# Fitting a nanobody to an ArsR-type helix-turn-helix protein

The chemical problem at this site is that greasy side chains sit among long, positively charged ones. Leucine, isoleucine and proline offer surface to bury, but a binder covering them must also accommodate nearby arginines and lysines. The target is an HTH ArsR-type domain-containing protein, and the binder is a nanobody, numbered sequentially rather than by an antibody scheme.

Target sequence: MTNIELHQDEASKAAAFLRSLGNEHRLQILCRLASGELNVGELHSTFSLSASAFSQHLAVLREQGLVQCRKEAQTIYYSIKDPDTLRFMQLLKDKFCPELPA

Starting nanobody: QVQLQESGGGLVQPGGSLRLSCAASGLTSSVYLMSWYRQAPGKERELVATTFSGNDYTQYADSVKGRFTISRDNAKNTVSLQMNSLKPEDTAVYYCNLLYGSNYRVYEYWGQGTQVTVSS

All structures and binding effects here are computed, not measured, and may be mistaken.

Initially, the nanobody's CDR1 and CDR2 loops cover target Ile80, Pro83, Leu86 and Arg87, while CDR3 reaches from target Arg32 to Lys93 and the C-terminal tail. Every mutation is in the nanobody, and each mutant is compared with the template, the best design so far.

## Asparagine 103 to glycine, arginine 105 to lysine, tyrosine 107 to arginine

This CDR3 mutant is predicted to bind more weakly than the template. Position 103 loses its backbone hydrogen bond to target Ser35, Lys105 lets go of target Lys93, and Arg107 abandons the tyrosine's packing against target Pro101 and Ala102. Any of these losses could matter.

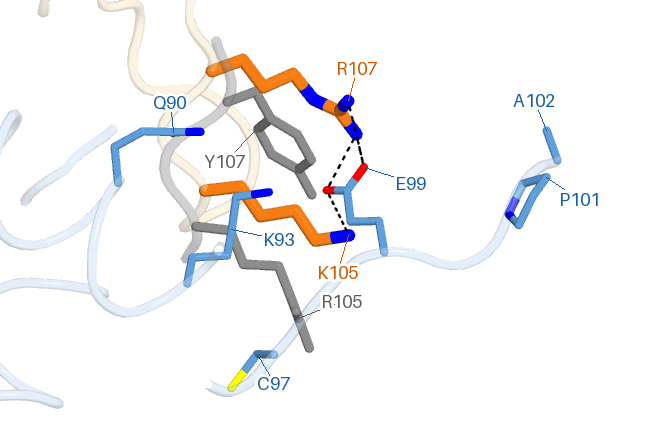
Arginine 105 to lysine and tyrosine 107 to arginine near target Lys93, Pro101 and Ala102, with old side chains gray, new ones orange and target residues blue. Throughout, dashed lines are the polar contacts of just the one model drawn; the text follows the consensus of the predictions, so the two can differ.

## Phenylalanine 52 to methionine

This mutation appears to compromise predicted binding. In CDR2, Phe52 lies against target Ile80, Pro83 and Leu86, whereas the mutant has no reliable pose. On this template, a flexible chain may cover that patch less well than a ring.

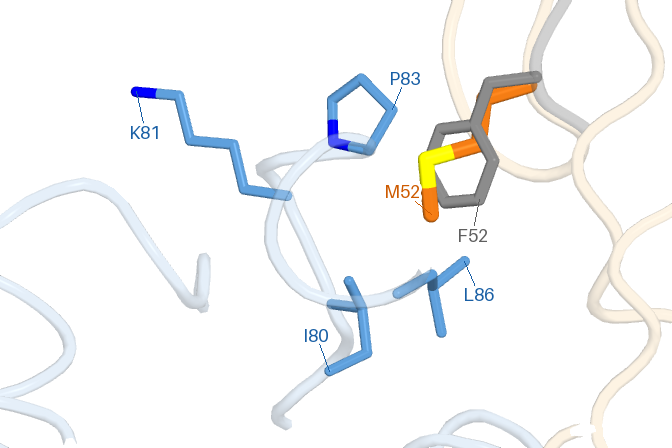
Phenylalanine 52 to methionine beside target Ile80, Pro83 and Leu86.

## Leucine 33 to asparagine, phenylalanine 52 to leucine

With these mutations, computed affinity falls sharply. Leu33, in CDR1, normally meets target Pro83 and Arg87, sharing the proline with Phe52. No convincing complex emerges, possibly because making one residue polar and shrinking the other strips away hydrophobic cover.

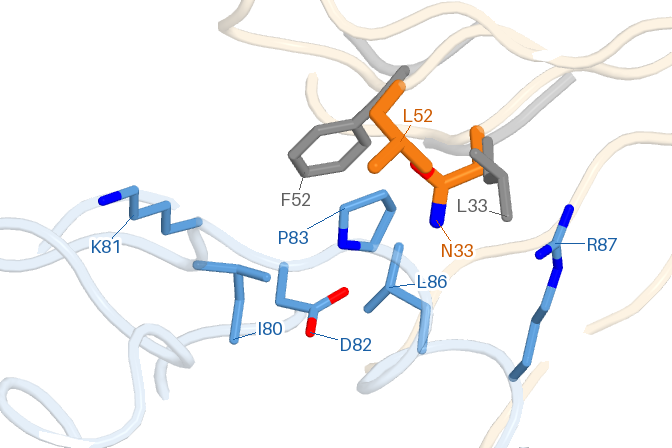
Leucine 33 to asparagine and phenylalanine 52 to leucine, overlaid on the earlier pose near target Pro83, Leu86 and Arg87.

## Threonine 50 to glutamate, tyrosine 57 to leucine, tyrosine 107 to aspartate

In the model, this mutant plausibly binds about as well as the template, which stays. Glu50 turns a hydrogen bond with target Arg87 into a salt bridge, and Leu57 still covers target Pro83. Asp107 pairs with target Lys93. Lost tail packing at 107, and the nanobody's Arg105 now lying close to that lysine's positive charge, may offset these gains.

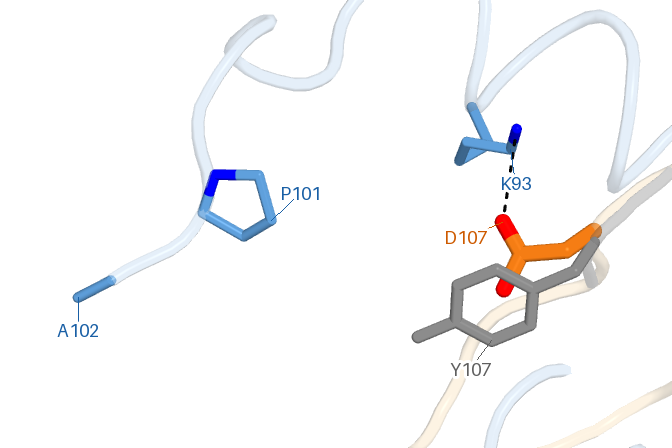
Tyrosine 107 to aspartate with target Lys93, Pro101 and Ala102.

## Leucine 33 to tyrosine, tyrosine 109 to methionine

The prediction places this pair far below the template, with no trustworthy pose. Tyr109 only grazes target Ala102, so I suspect the bulkier residue at 33 crowds target Pro83 and Arg87, though the pair cannot be separated.

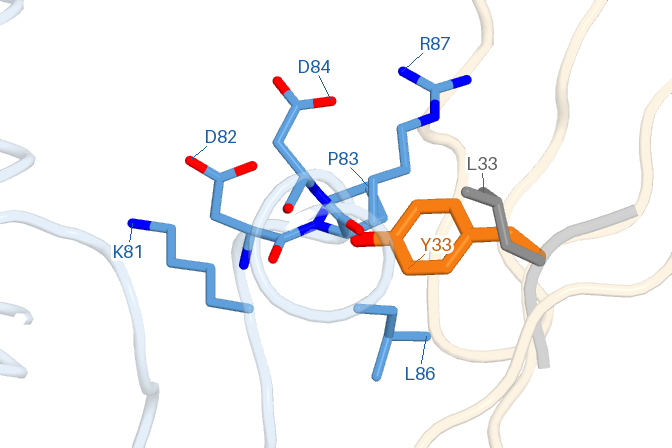
Leucine 33 to tyrosine, overlaid on the earlier pose near target Pro83 and Arg87.

## Phenylalanine 52 to glutamine, tyrosine 104 to tryptophan

Against the template, this mutant loses heavily on predicted affinity, and its placement is uncertain. Glutamine brings a polar amide to a hydrophobic patch, while tryptophan enlarges a CDR3 residue that rests on target Arg32 and bonds through its backbone to target Ser35. Either could be disruptive.

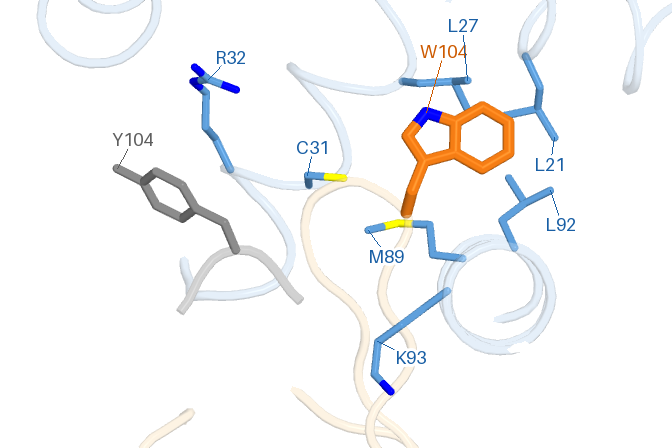
Tyrosine 104 to tryptophan, overlaid on the earlier pose near target Cys31, Arg32 and Met89.

## Valine 31 to isoleucine, leucine 33 to phenylalanine

This CDR1 mutant is a weaker binder in the model. The pose shifts, taking residue 31 from target Ala34, Gly36 and Leu86 to Glu37. Phe33 settles on target Lys81, Asp82, Pro83 and Leu86, while the nanobody's Phe52 leaves its patch for target Gln68. The added bulk seems to displace existing packing.

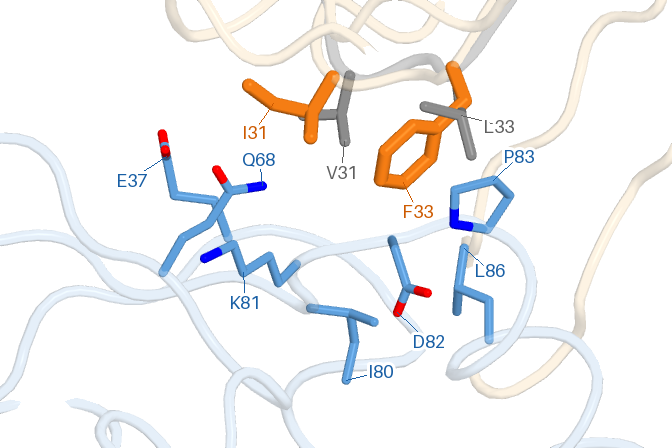
Valine 31 to isoleucine and leucine 33 to phenylalanine near target Glu37, Pro83 and Leu86, with the old binder laid onto the new pose.

## Arginine 105 to phenylalanine

This mutation appears to boost predicted binding, and the mutant becomes the template. Arg105 touches only target Lys93, another cation. Phenylalanine keeps that contact and adds target Cys97 and Leu100. Nonpolar packing without charge repulsion probably explains the gain, which comes even though nanobody residues 103 and 104 lose their backbone hydrogen bonds to target Ser35.

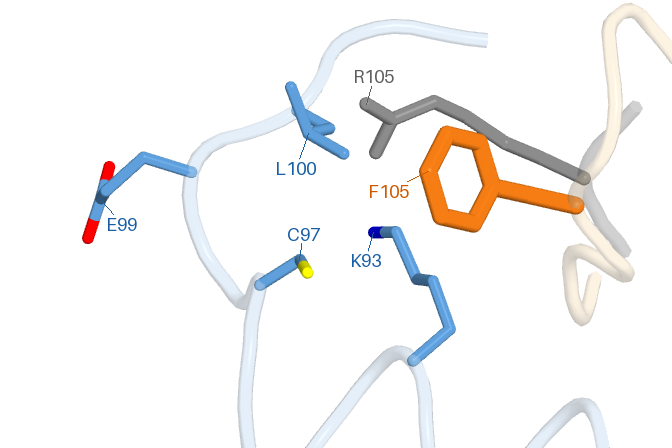
Arginine 105 to phenylalanine beside target Lys93, Cys97 and Leu100.

## Phenylalanine 52 to valine, tyrosine 107 to arginine

With these changes, modelled affinity drops steeply and no dependable pose remains. Valine may be too short for the patch around target Ile80. Arginine replaces a ring that now packs against target Lys93 and the tail and hydrogen-bonds to the Pro101 backbone.

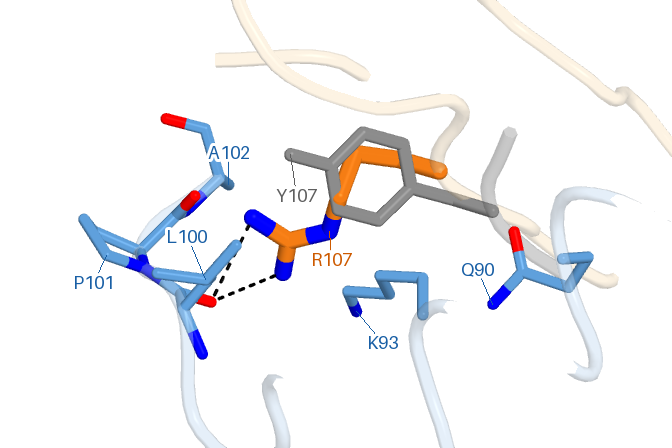
Tyrosine 107 to arginine near target Lys93, Pro101 and Ala102.

## Phenylalanine 52 to methionine, asparagine 103 to arginine

This mutant plausibly binds better, by prediction, and both mutations carry forward. Met52 keeps the ring's contacts and adds target Asp82, while Arg103 restores the backbone hydrogen bond to target Ser35. Methionine alone fared worse earlier, so its success here may depend on the nanobody's Arg103 or Phe105.

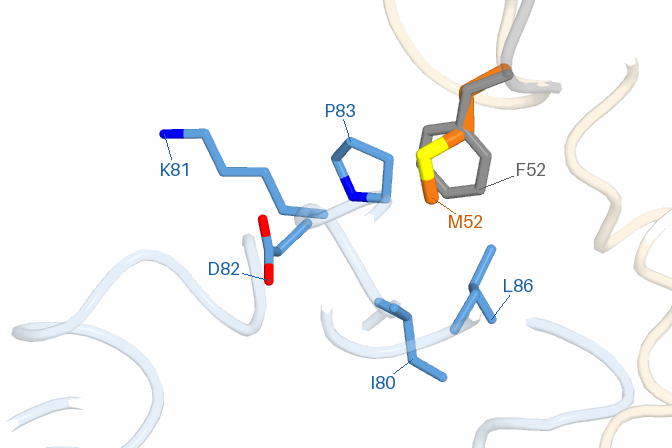
Phenylalanine 52 to methionine against target Ile80, Asp82, Pro83 and Leu86.

## Leucine 99 to valine, phenylalanine 105 to tyrosine

These CDR3 mutations land far below the template in computed binding, without a credible pose. Valine shortens a side chain that reaches target Arg87 and Gln90, and tyrosine may push a hydroxyl into the nonpolar contact with target Cys97 and Leu100.

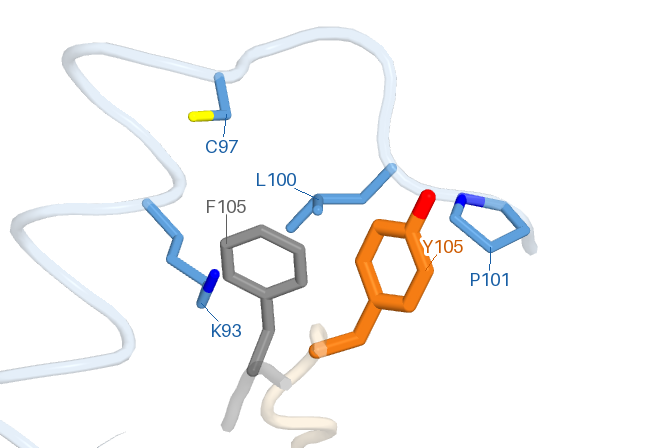
Phenylalanine 105 to tyrosine near target Lys93, Cys97 and Leu100.

## Glycine 101 to aspartate, serine 102 to leucine, tyrosine 104 to histidine

This mutant loses badly on expected affinity and cannot be placed reliably. Gly101 and Ser102 only brush the target, whereas Tyr104 rests on target Cys31 and Arg32. Lost packing or an altered CDR3 shape could be responsible.

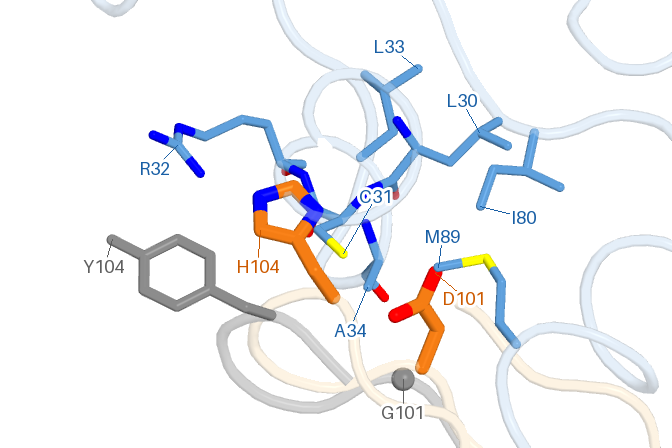
Glycine 101 to aspartate and tyrosine 104 to histidine, overlaid on the earlier pose near target Cys31, Arg32 and Ala34.

## Leucine 99 to histidine, tyrosine 109 to arginine

This mutant is much like the template in predicted binding and is not kept. His99 preserves packing with target Arg87 and Gln90 and hydrogen-bonds to the latter. Arg109 finds no lasting partner, and the nanobody's Ser29 loses target Ser35, perhaps cancelling any gain.

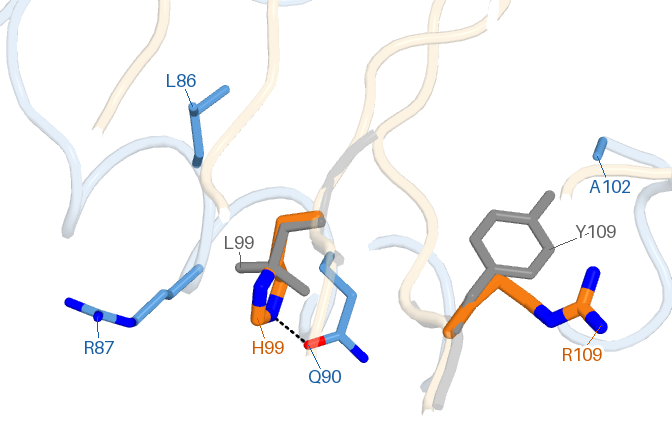
Leucine 99 to histidine and tyrosine 109 to arginine with target Arg87, Gln90 and Ala102.

## Phenylalanine 105 to serine

This mutation appears to compromise modelled binding severely, leaving no reliable pose. A small, polar serine presumably cannot span target Lys93, Cys97 and Leu100. As a lone change, it is good evidence that the ring matters.

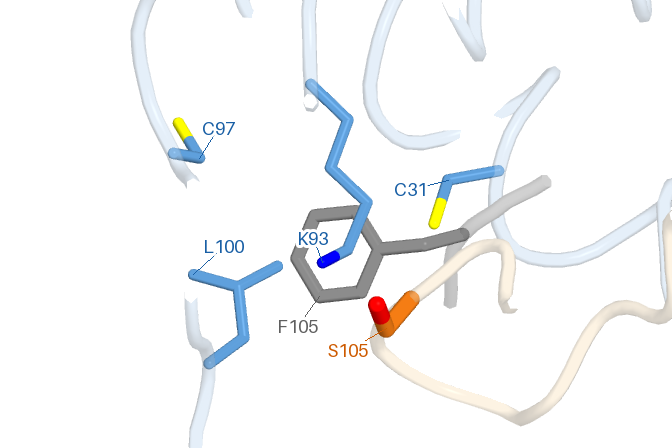
Phenylalanine 105 to serine near target Lys93, Cys97 and Leu100.

## Asparagine 55 to serine, tyrosine 104 to arginine, phenylalanine 105 to tyrosine

With these mutations, predicted affinity plunges and the pose is unresolved. Ser55 may not reach the backbone of target Lys81 as asparagine does, and Arg104 replaces the ring against target Cys31 and Arg32. Tyr105 features in a second large loss, which is suggestive, but it is never tested alone.

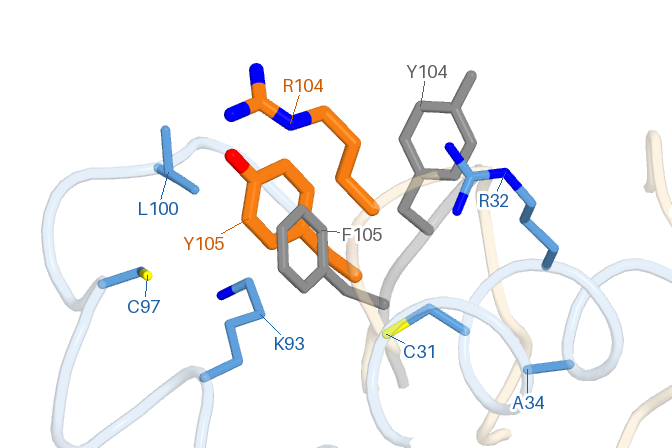
Tyrosine 104 to arginine and phenylalanine 105 to tyrosine near target Cys31, Arg32, Cys97 and Leu100.

## Tyrosine 57 to glutamate, serine 102 to valine, tyrosine 109 to arginine

The model suggests this mutant binds better, and it becomes the template. Val102 packs against target Ala102, which serine only skims. Glu57 gives up firm contact with target Pro83, and Arg109 has no steady partner, but the nanobody's Thr50 and Gln59 gain hydrogen bonds to target Arg87. The credit cannot be divided.

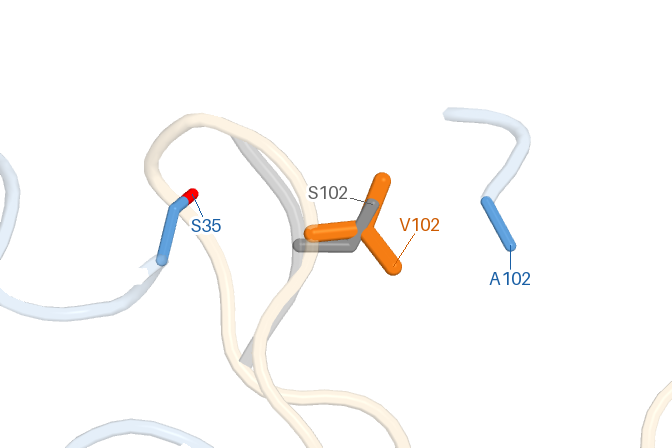
Serine 102 to valine with target Ser35 and Ala102.

## Tyrosine 107 to serine

Predicted binding for this mutant sits far below the template's. Serine hydrogen-bonds to the backbone of target Ala102 but gives up the ring's packing on target Lys93, Pro101 and Ala102 and its bond to Pro101. The nanobody's Phe105 also slips off target Cys97, so the tyrosine may help position its neighbors.

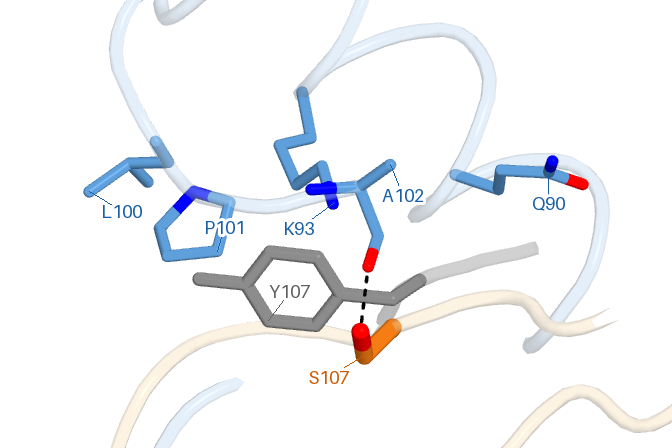
Tyrosine 107 to serine near target Lys93, Pro101 and Ala102.

## Glycine 54 to alanine, glycine 101 to proline, valine 102 to tryptophan

This mutant loses by a wide margin on computed affinity, with no convincing pose. Both glycines make only glancing contact, but replacing them restricts the CDR2 and CDR3 backbones. Tryptophan may also be too large where valine meets target Ala102.

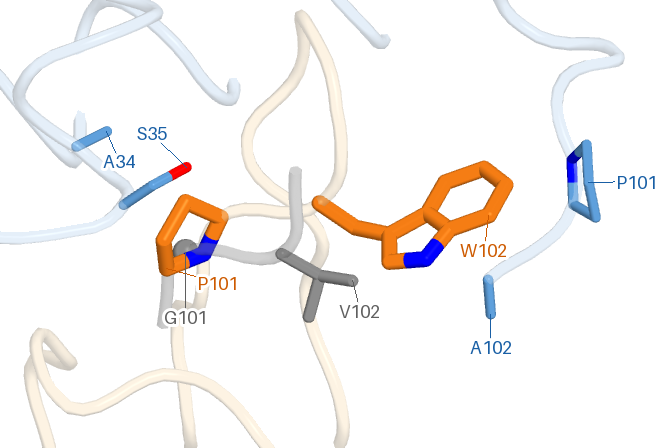
Glycine 101 to proline and valine 102 to tryptophan, overlaid on the earlier pose near target Ala34, Ser35 and Ala102.

## Threonine 50 to serine, tyrosine 104 to arginine

This mutant is a stronger predicted binder, and both mutations are kept. The local contacts don't explain it: Ser50 loses the hydrogen bond to target Arg87, and Arg104 retains packing on target Cys31 and Arg32 while bringing like charges together. New hydrogen bonds from the nanobody's Asn55 to target Gln68 and from its Gln59 to target Asp84 may compensate.

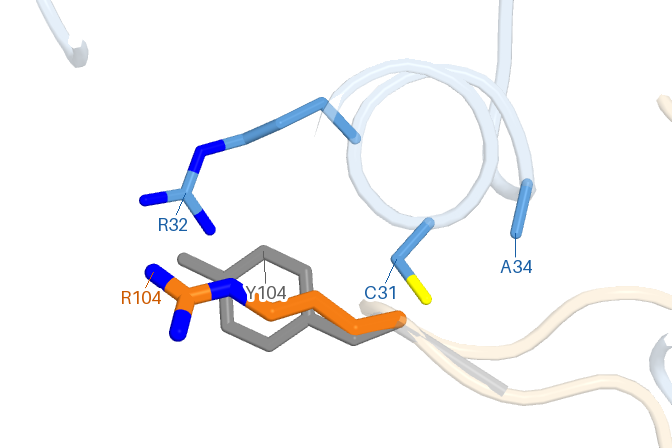
Tyrosine 104 to arginine beside target Cys31, Arg32 and Ala34.

## The resulting nanobody

That last mutant is the best overall, with a confidently modelled interface and far better predicted binding than the start. It carries Ser50, Met52, Glu57, Val102, Arg103, Arg104, Phe105 and Arg109.

Final sequence: QVQLQESGGGLVQPGGSLRLSCAASGLTSSVYLMSWYRQAPGKERELVASTMSGNDETQYADSVKGRFTISRDNAKNTVSLQMNSLKPEDTAVYYCNLLYGVRRFVYERWGQGTQVTVSS

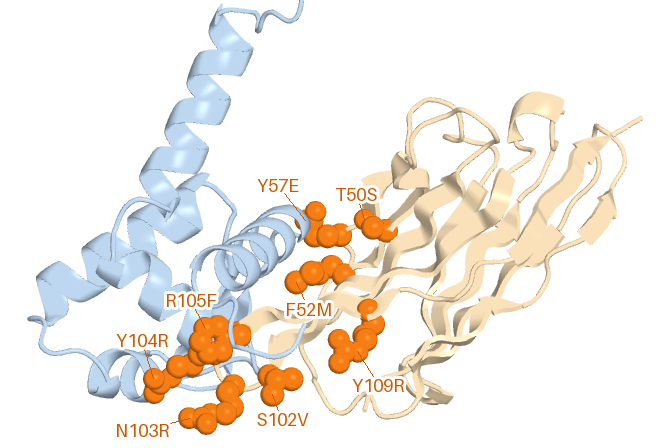
The final complex, with the target pale blue, the nanobody pale orange and side chains that differ from the start as orange spheres.

## What this target wants

The clearest predicted preferences are for aromatic rings in CDR3: phenylalanine at 105 against target Lys93, Cys97 and Leu100, and tyrosine at 107 against the tail. Serine is costly at either. Aspartate at 107 only breaks even, in a combination that adds salt bridges.

Around target Ile80, Pro83 and Leu86, the predictions favor the nanobody's Val31 and Leu33, with phenylalanine or, depending on context, methionine at 52. The nanobody's Leu99 and Val106 continue the packing toward target Gln90, while Asn55 and Gln59 supply hydrogen bonds. Position 104 accepts tyrosine or arginine against target Cys31 and Arg32.

The predictions discourage aromatics or asparagine at 33, valine, leucine or glutamine at 52, tyrosine at 105, arginine at 107 and replacing Gly101, although all of these are tested only alongside other mutations. Overall, they favor preserving the snug nonpolar and aromatic packing, with polar contacts added around it.